# Side-chain changes in a nanobody designed against an HPt domain

Target, an HPt domain-containing protein from Devosiaceae: MAVEPQVQLSQPSPQRPIDRVHLARQCLGDAHLEEEILRLFDTTIATYFDRLKLAESFDDLAANLHAIKGASVGVGAVSVAALARSMEAELRAGRPLRMEQVHDLGMAVEEVRGFIARFLAEAEG

Starting nanobody (VHH): QVQLQESGGGLVQAGGSLRLSCAASGGTLRIFVVAWFRQAPGKAREFAAGISTRSGKTDYEDSVKGRFTISRDNAKNTMYLQMNSLKPEDTAVYYCAASQFGLDPSDTNEDYYVYWGKGTQVTVSS

Modelled complex:
């Protein structure tokens, strides 16, 4: 059964761009710490994705994907982590990344960044 | 990028002690959990101890509780593992590892840890 926000039920979505239950657990319920972590993640993930797009070797691609995966697991950005893991597996199998994989990862990153922007705006207002 | 360098490994008699160090350099402001993993000959690498850089919360694998103590000197960006009452079963390569954005040392999944040192050998003879 799909749970789409219809009205809103402002209900929490089970698989939003960031798993908020995971994030809250990691931050021991400290909302200020959650905000700090999300601000840091936002700039970090953007930097890593930019580096990934500019990488010229399998080693550089793998290093950036590994960093994207680890950071995403930490904050609960499950879709980003899963895509990065899959792309890392392609490189380990000796296969180059496909352009659609990089595009899909970029879309997932932008979804997470959009979520963070909304989250932080709500916290301020 | 973050670099981790272990030191302090060596050969010690059963019942003895060693203190491992892990020095972190490069971009460490986003490191929230530091941990020690170990890999005994022929076995999978396993979590041994971890510490949160923000809260100081620690977690230990059951077989080392009471014998190992993890600590951190934030000013030096260095983590320590004091290992007491060592047993031959503690023989392993010990790896320093660090998370980025994970905050809970009790999450022992290796994917949680982005940065890894090269390892330092600890050998406990009977």
């Amino acid at each position: 059964m799909a749970v789409e926000p219809q009205v809103q039920l402002s209900q929490p979505s089970p698989q939003r761009p960031i798993d908020r239950v995971h994030l809250a657990r990691q931050c021991l319920g400290d909302a200020h710490l959650e905000e700090e972590i999300l601000r840091l993640f936002d700039t970090t993930i953007a930097t890593y994705f930019d580096r990934l797009k500019l990488a010229e070797s399998f080693d550089d691609l793998a290093a950036n994907l590994h960093a994207i995966k680890g950071a995403s697991v930490g904050v609960g950005a499950v879709s980003v982590a899963a895509l990065a893991r899959s792309m890392e597996a392609e490189l380990r199998a000796g296969r180059p990344l496909r352009m659609e994989q990089v595009h899909d990862l970029g879309m997932a990153v932008e979804e997470v960044r959009g979520f963070i922007a909304r989250f932080l705006a709500e916290a301020e207002g | 990028q973050v670099q981790l360098q272990e030191s302090g490994g060596g050969l010690v008699q059963a019942g003895g002690s060693l203190r491992l160090s892990c020095a972190a350099s490069g971009g460490t402001l986003r490191i929230f959990v530091v941990a020690w993993f170990r890999q005994a000959p022929g076995k999978a690498r396993e979590f041994a101890a971890g510490i949160s850089t923000r809260s100081g919360k620690t977690d230990y694998e059951d077989s080392v509780k009471g014998r190992f103590t993890i600590s951190r000197d934030n000013a030096k960006n260095t983590m320590y593992l004091q290992m007491n009452s060592l047993k031959p079963e503690d023989t392993a390569v010990y790896y320093c590892a660090a998370s980025q954005f994970g905050l809970d040392p009790s999450d022992t999944n290796e994917d949680y840890y982005v940065y890894w040192g090269k390892g330092t050998q600890v050998t406990v003879s009977s």

The site was largely helical, comprising target residues H22, R25, Q26, L33, E36, I37, L40, F41, T44, Y48, R51, A63, N64, H66, A67, G70, A71 and V73 to V75, plus V7 and L28 in loops. Numbering is sequential along each chain, not by an antibody scheme. All structures and outcomes are predictions, and none was checked by experiment. Each variant was compared with the parent, the best design up to that point.

## F101->L

The calculation strongly disfavored F101->L in CDR3. The phenylalanine had rested against target L40, F41, T44, A71, G74 and V75, whereas the leucine variant could not be placed reliably. A smaller side chain probably underfilled this mostly nonpolar patch.

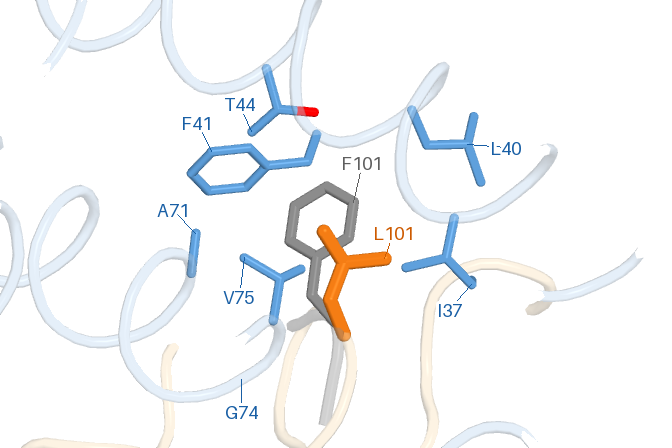
F101->L beside target L40, F41 and V75, with the old side chain gray, the new one orange and target residues blue. The close-ups each come from a single predicted structure, whose polar contacts are dashed; only those that persist from model to model count as bonds in the text.

## Q100->M + G102->R + D111->E

The predicted effect of Q100->M + G102->R + D111->E, all in CDR3, was large and positive, making this variant the parent. M100 gave up a hydrogen bond to target Y48 but still packed against it, and reached G70 and A71. R102 lay against target Q26 and G74, which glycine had only grazed. E111 kept the salt bridge to target R85 but lost that to K69. Added packing plausibly helped, although the individual contributions were unresolved.

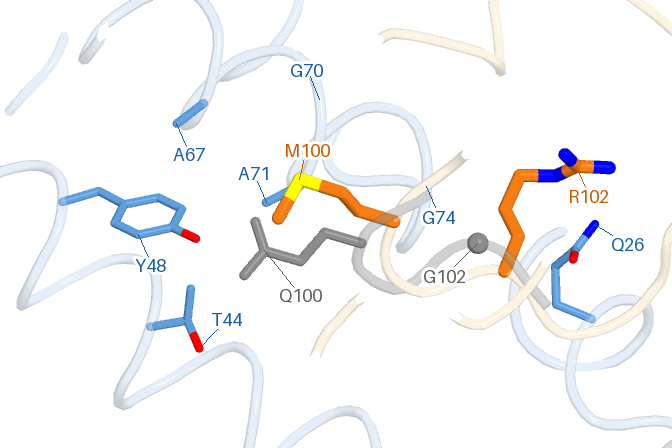
Q100->M and G102->R with target Q26, Y48, G70, A71 and G74.

## K57->S + M100->Q

K57->S + M100->Q was strongly disfavored. In CDR2, serine lost the lysine's marginal contact with target L28. Q100 regained the hydrogen bond to target Y48 and remained against A71, but no longer packed on Y48 or G70.

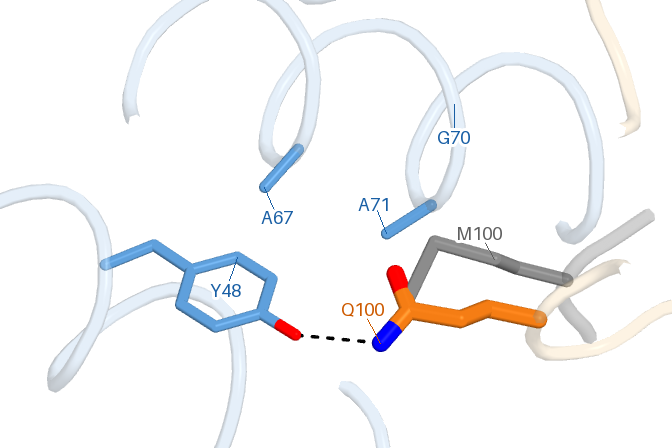
M100->Q with target Y48, G70 and A71.

## I31->F + M100->Q + V114->T

I31->F + M100->Q + V114->T had a large negative predicted effect. Neither side chain at CDR1 position 31 engaged the target steadily, and Q100 made only its hydrogen bond to target Y48. The nanobody shifted: CDR3 position 114 moved from target H66 and G70 to A67, and binder R30 left target L40 and T44. No single change could be blamed.

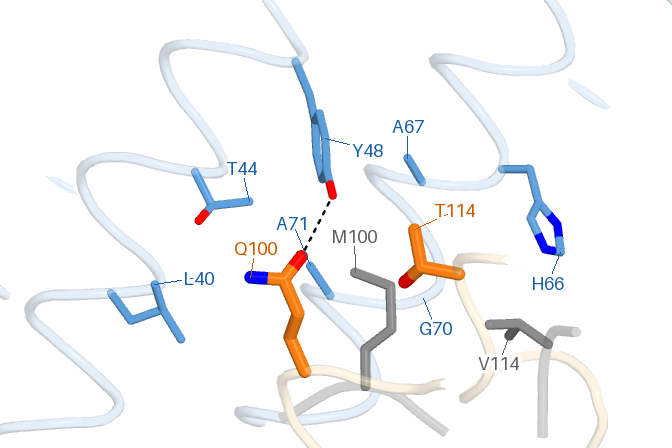
M100->Q and V114->T with target Y48, H66, A67 and G70.

## F32->W + F101->Y + Y115->E

The calculation strongly disfavored F32->W + F101->Y + Y115->E. In a shifted pose, W32 in CDR1 lost target I37, and Y101 touched only Q26 and G74, leaving most of the nonpolar patch. CDR3 position 115 remained peripheral. The bulkier ring or the added hydroxyl may have been hard to accommodate.

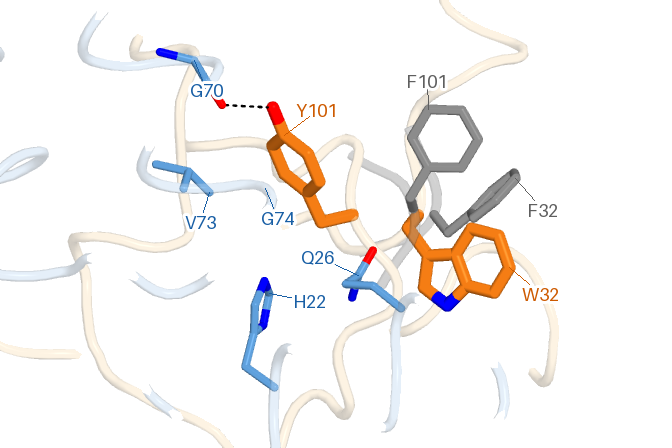
F32->W and F101->Y with target Q26 and G74, the old binder superimposed on the new pose.

## M100->Q

On its own, M100->Q was disfavored. Glutamine hydrogen-bonded to target Y48 and the A71 backbone, yet lost packing on Y48 and G70. This suggested that nonpolar contact was worth more here than hydrogen bonds, which must repay the cost of stripping water from an amide.

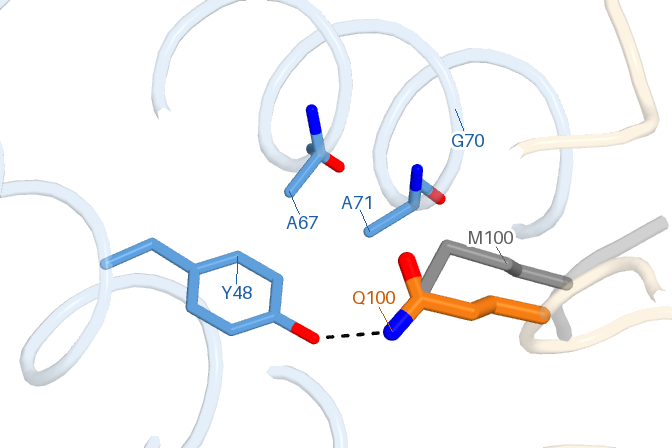
M100->Q with target Y48, A67, G70 and A71.

## L103->A + Y115->F

The calculation favored L103->A + Y115->F, both in CDR3, and the pair was carried forward. Alanine kept target L33 but relinquished packing on Q26, C27 and I37, while F115 had no stable contact. Binder A103 and D104 now bonded backbone to backbone with target Q26, R102 also hydrogen-bonded to it, and F101 reached I37. The smaller residue may have let the loop settle, though it was not tested alone.

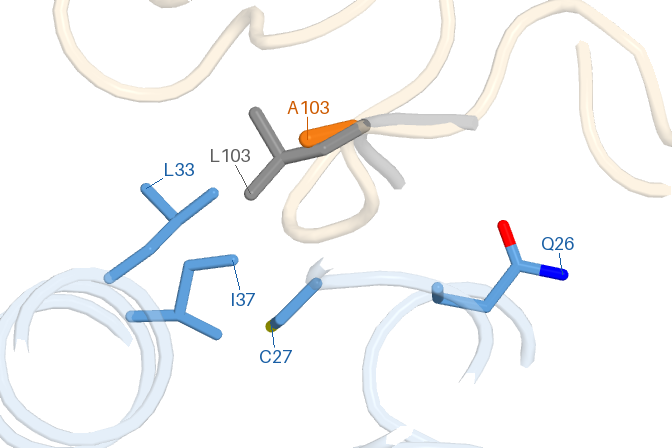
L103->A with target Q26, C27, L33 and I37.

## R30->I + R102->G + A103->L

For R30->I + R102->G + A103->L, the predicted effect was negative. Isoleucine in CDR1 could not reproduce the arginine's hydrogen bond to target T44, and glycine lost the side-chain grip on Q26 and G74. L103 recovered packing on target Q26 and I37, but binder D104 lost its backbone pairing with Q26.

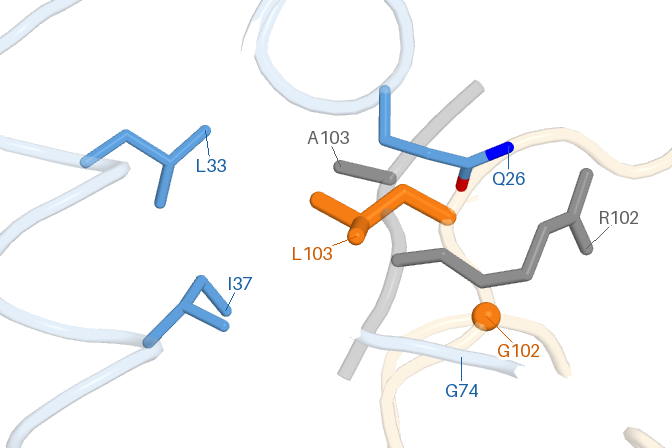
R102->G and A103->L with target Q26, L33, I37 and G74.

## V114->T

V114->T alone was favored and entered the parent. Threonine preserved the backbone hydrogen bond to target H66 and the contact with G70, and added packing on H66. A valine-sized but more polar side chain may suit the neighboring histidine. The earlier setback involving T114 therefore probably arose from the accompanying changes or their combination.

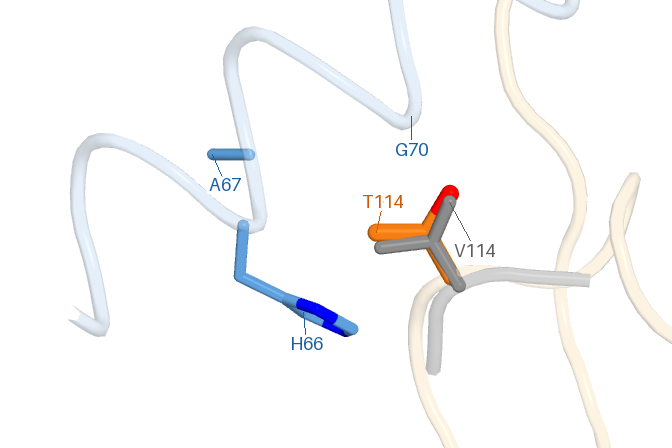
V114->T with target H66, A67 and G70.

## Y112->E

Y112->E in CDR3 had a large negative predicted effect. The tyrosine had lain against target H22 and V73, whereas glutamate only brushed V73. Binder R102 also lost its hold on target Q26 and G74, suggesting that the ring both covered the surface and supported the loop.

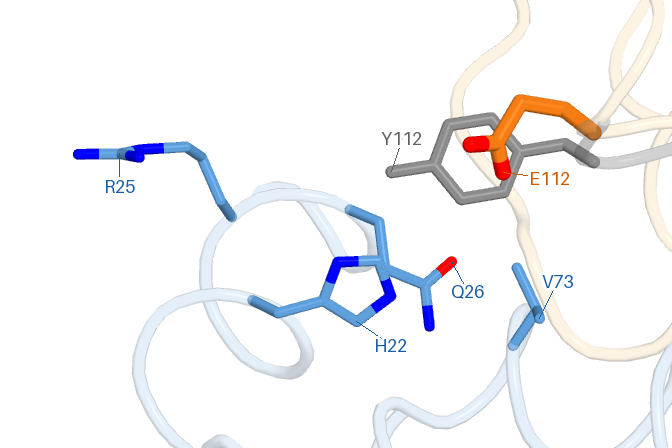
Y112->E with target H22, R25, Q26 and V73.

## M100->L + A103->L

The calculation strongly disfavored M100->L + A103->L. The pose moved, taking position 100 from target A67, G70 and A71 to L40. L103 had no lasting contact, forfeiting the alanine's interactions with target Q26 and L33. Either branched side chain might have unseated the loop.

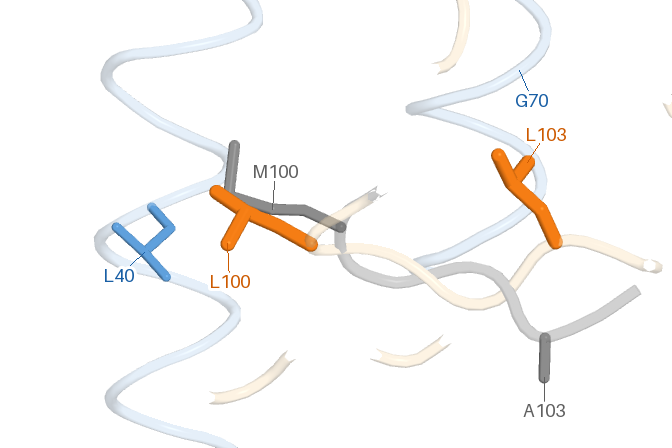
M100->L and A103->L with target L40 and G70, the old binder superimposed on the new pose.

## M100->L + E111->D

M100->L + E111->D was strongly disfavored. D111 formed a salt bridge with target K69, where glutamate had by now made only marginal contacts. However, L100 left target A67, G70 and A71, merely grazing Y48 and G74. Flexible, unbranched methionine may fit these small helical residues better, although leucine was never tried alone.

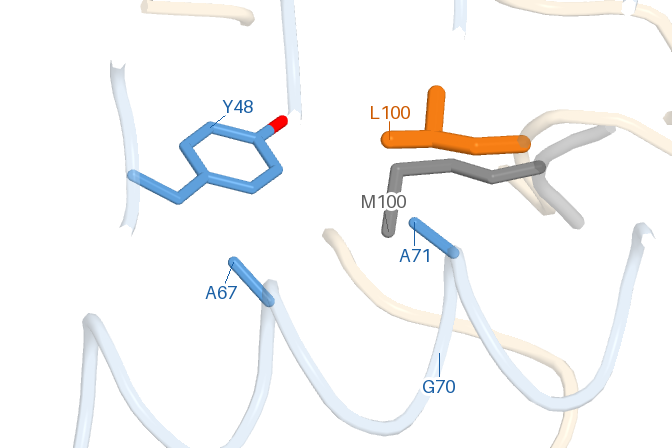
M100->L with target Y48, A67, G70 and A71.

## D107->Y

For D107->Y in CDR3, the predicted effect was strongly negative. Aspartate had hydrogen-bonded to target Q26, while tyrosine found no steady partner. The nanobody shifted and its R30 left target T44, so the small carboxylate may have helped position the loop.

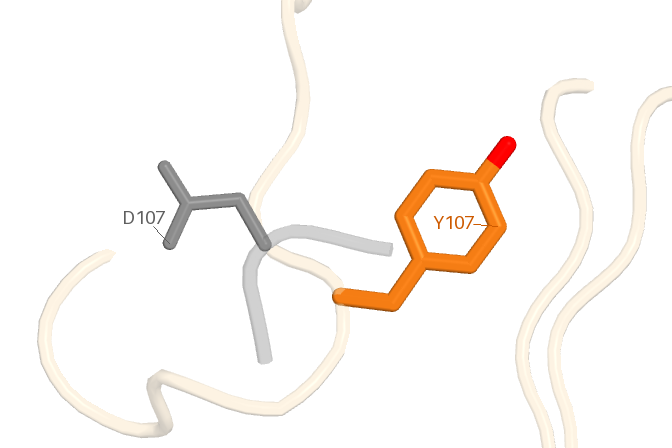
D107->Y, with the old binder superimposed on the new pose and no target residue near enough to draw.

## R30->Y + R54->G + Y112->V

The calculation strongly disfavored R30->Y + R54->G + Y112->V. Position 30 traded target T44 and Y48 for L40, glycine in CDR2 abolished the salt bridge to target E36, and V112 retained V73 but not H22. The pose shifted, and these losses could not be weighed separately.

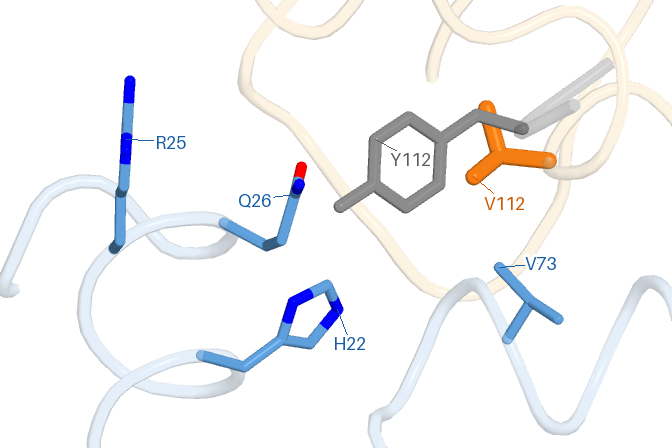
Y112->V with target H22, R25, Q26 and V73.

## R102->L + Y112->P

R102->L + Y112->P had a large negative predicted effect. Leucine, lacking a side-chain donor, lost the hydrogen bond to target Q26 and scarcely reached it. Proline touched target V73 and G74 but not H22, and the pose moved. Its rigid backbone may also have strained CDR3.

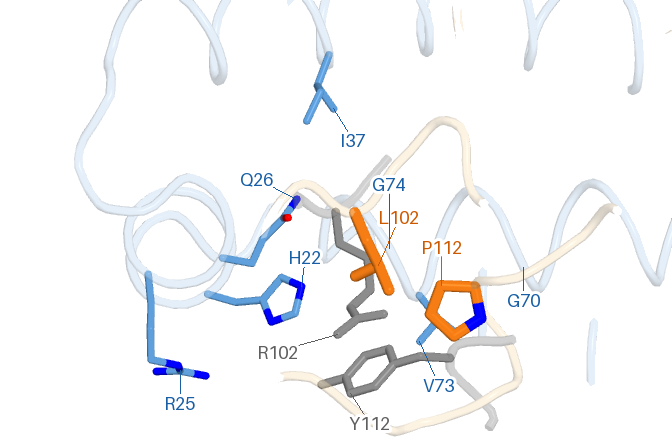
R102->L and Y112->P with target H22, Q26, V73 and G74.

## Final design

The best design carried Q100->M + G102->R + L103->A + D111->E + V114->T + Y115->F. The calculation strongly favored it over the start and modelled its interface with confidence.

Final sequence: QVQLQESGGGLVQAGGSLRLSCAASGGTLRIFVVAWFRQAPGKAREFAAGISTRSGKTDYEDSVKGRFTISRDNAKNTMYLQMNSLKPEDTAVYYCAASMFRADPSDTNEEYYTFWGKGTQVTVSS

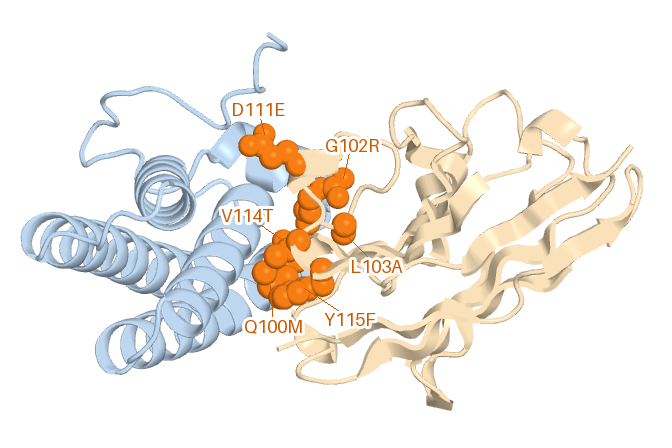
The final complex, with the target pale blue, the binder pale orange and side chains differing from the start as orange spheres.

## What the target asks of a binder

The predictions favor a nonpolar core: binder F101 against target I37, L40, F41, T44, A71 and V75, flanked by F32 over L33 to L40 and by flexible M100 along A67, G70 and A71. They also favor hydrogen bonds around target Q26, from binder R102, D107 and the backbones of A103 and D104. At the edges, they support an aromatic Y112 over target H22 and V73, and a small polar T114 beside H66. Binder R30 at target T44 and R54 at E36 appear worth keeping, though the evidence for them, as for F32, R102 and A103, came only from combined changes.

The predictions argue against leucine at binder position 101, glutamine at 100, tyrosine at 107 and glutamate at 112. Less directly, they discourage leucine at 100 or 103 and larger rings at 32 or 101. A new hydrogen bond or salt bridge did not rescue variants that lost packing at position 100.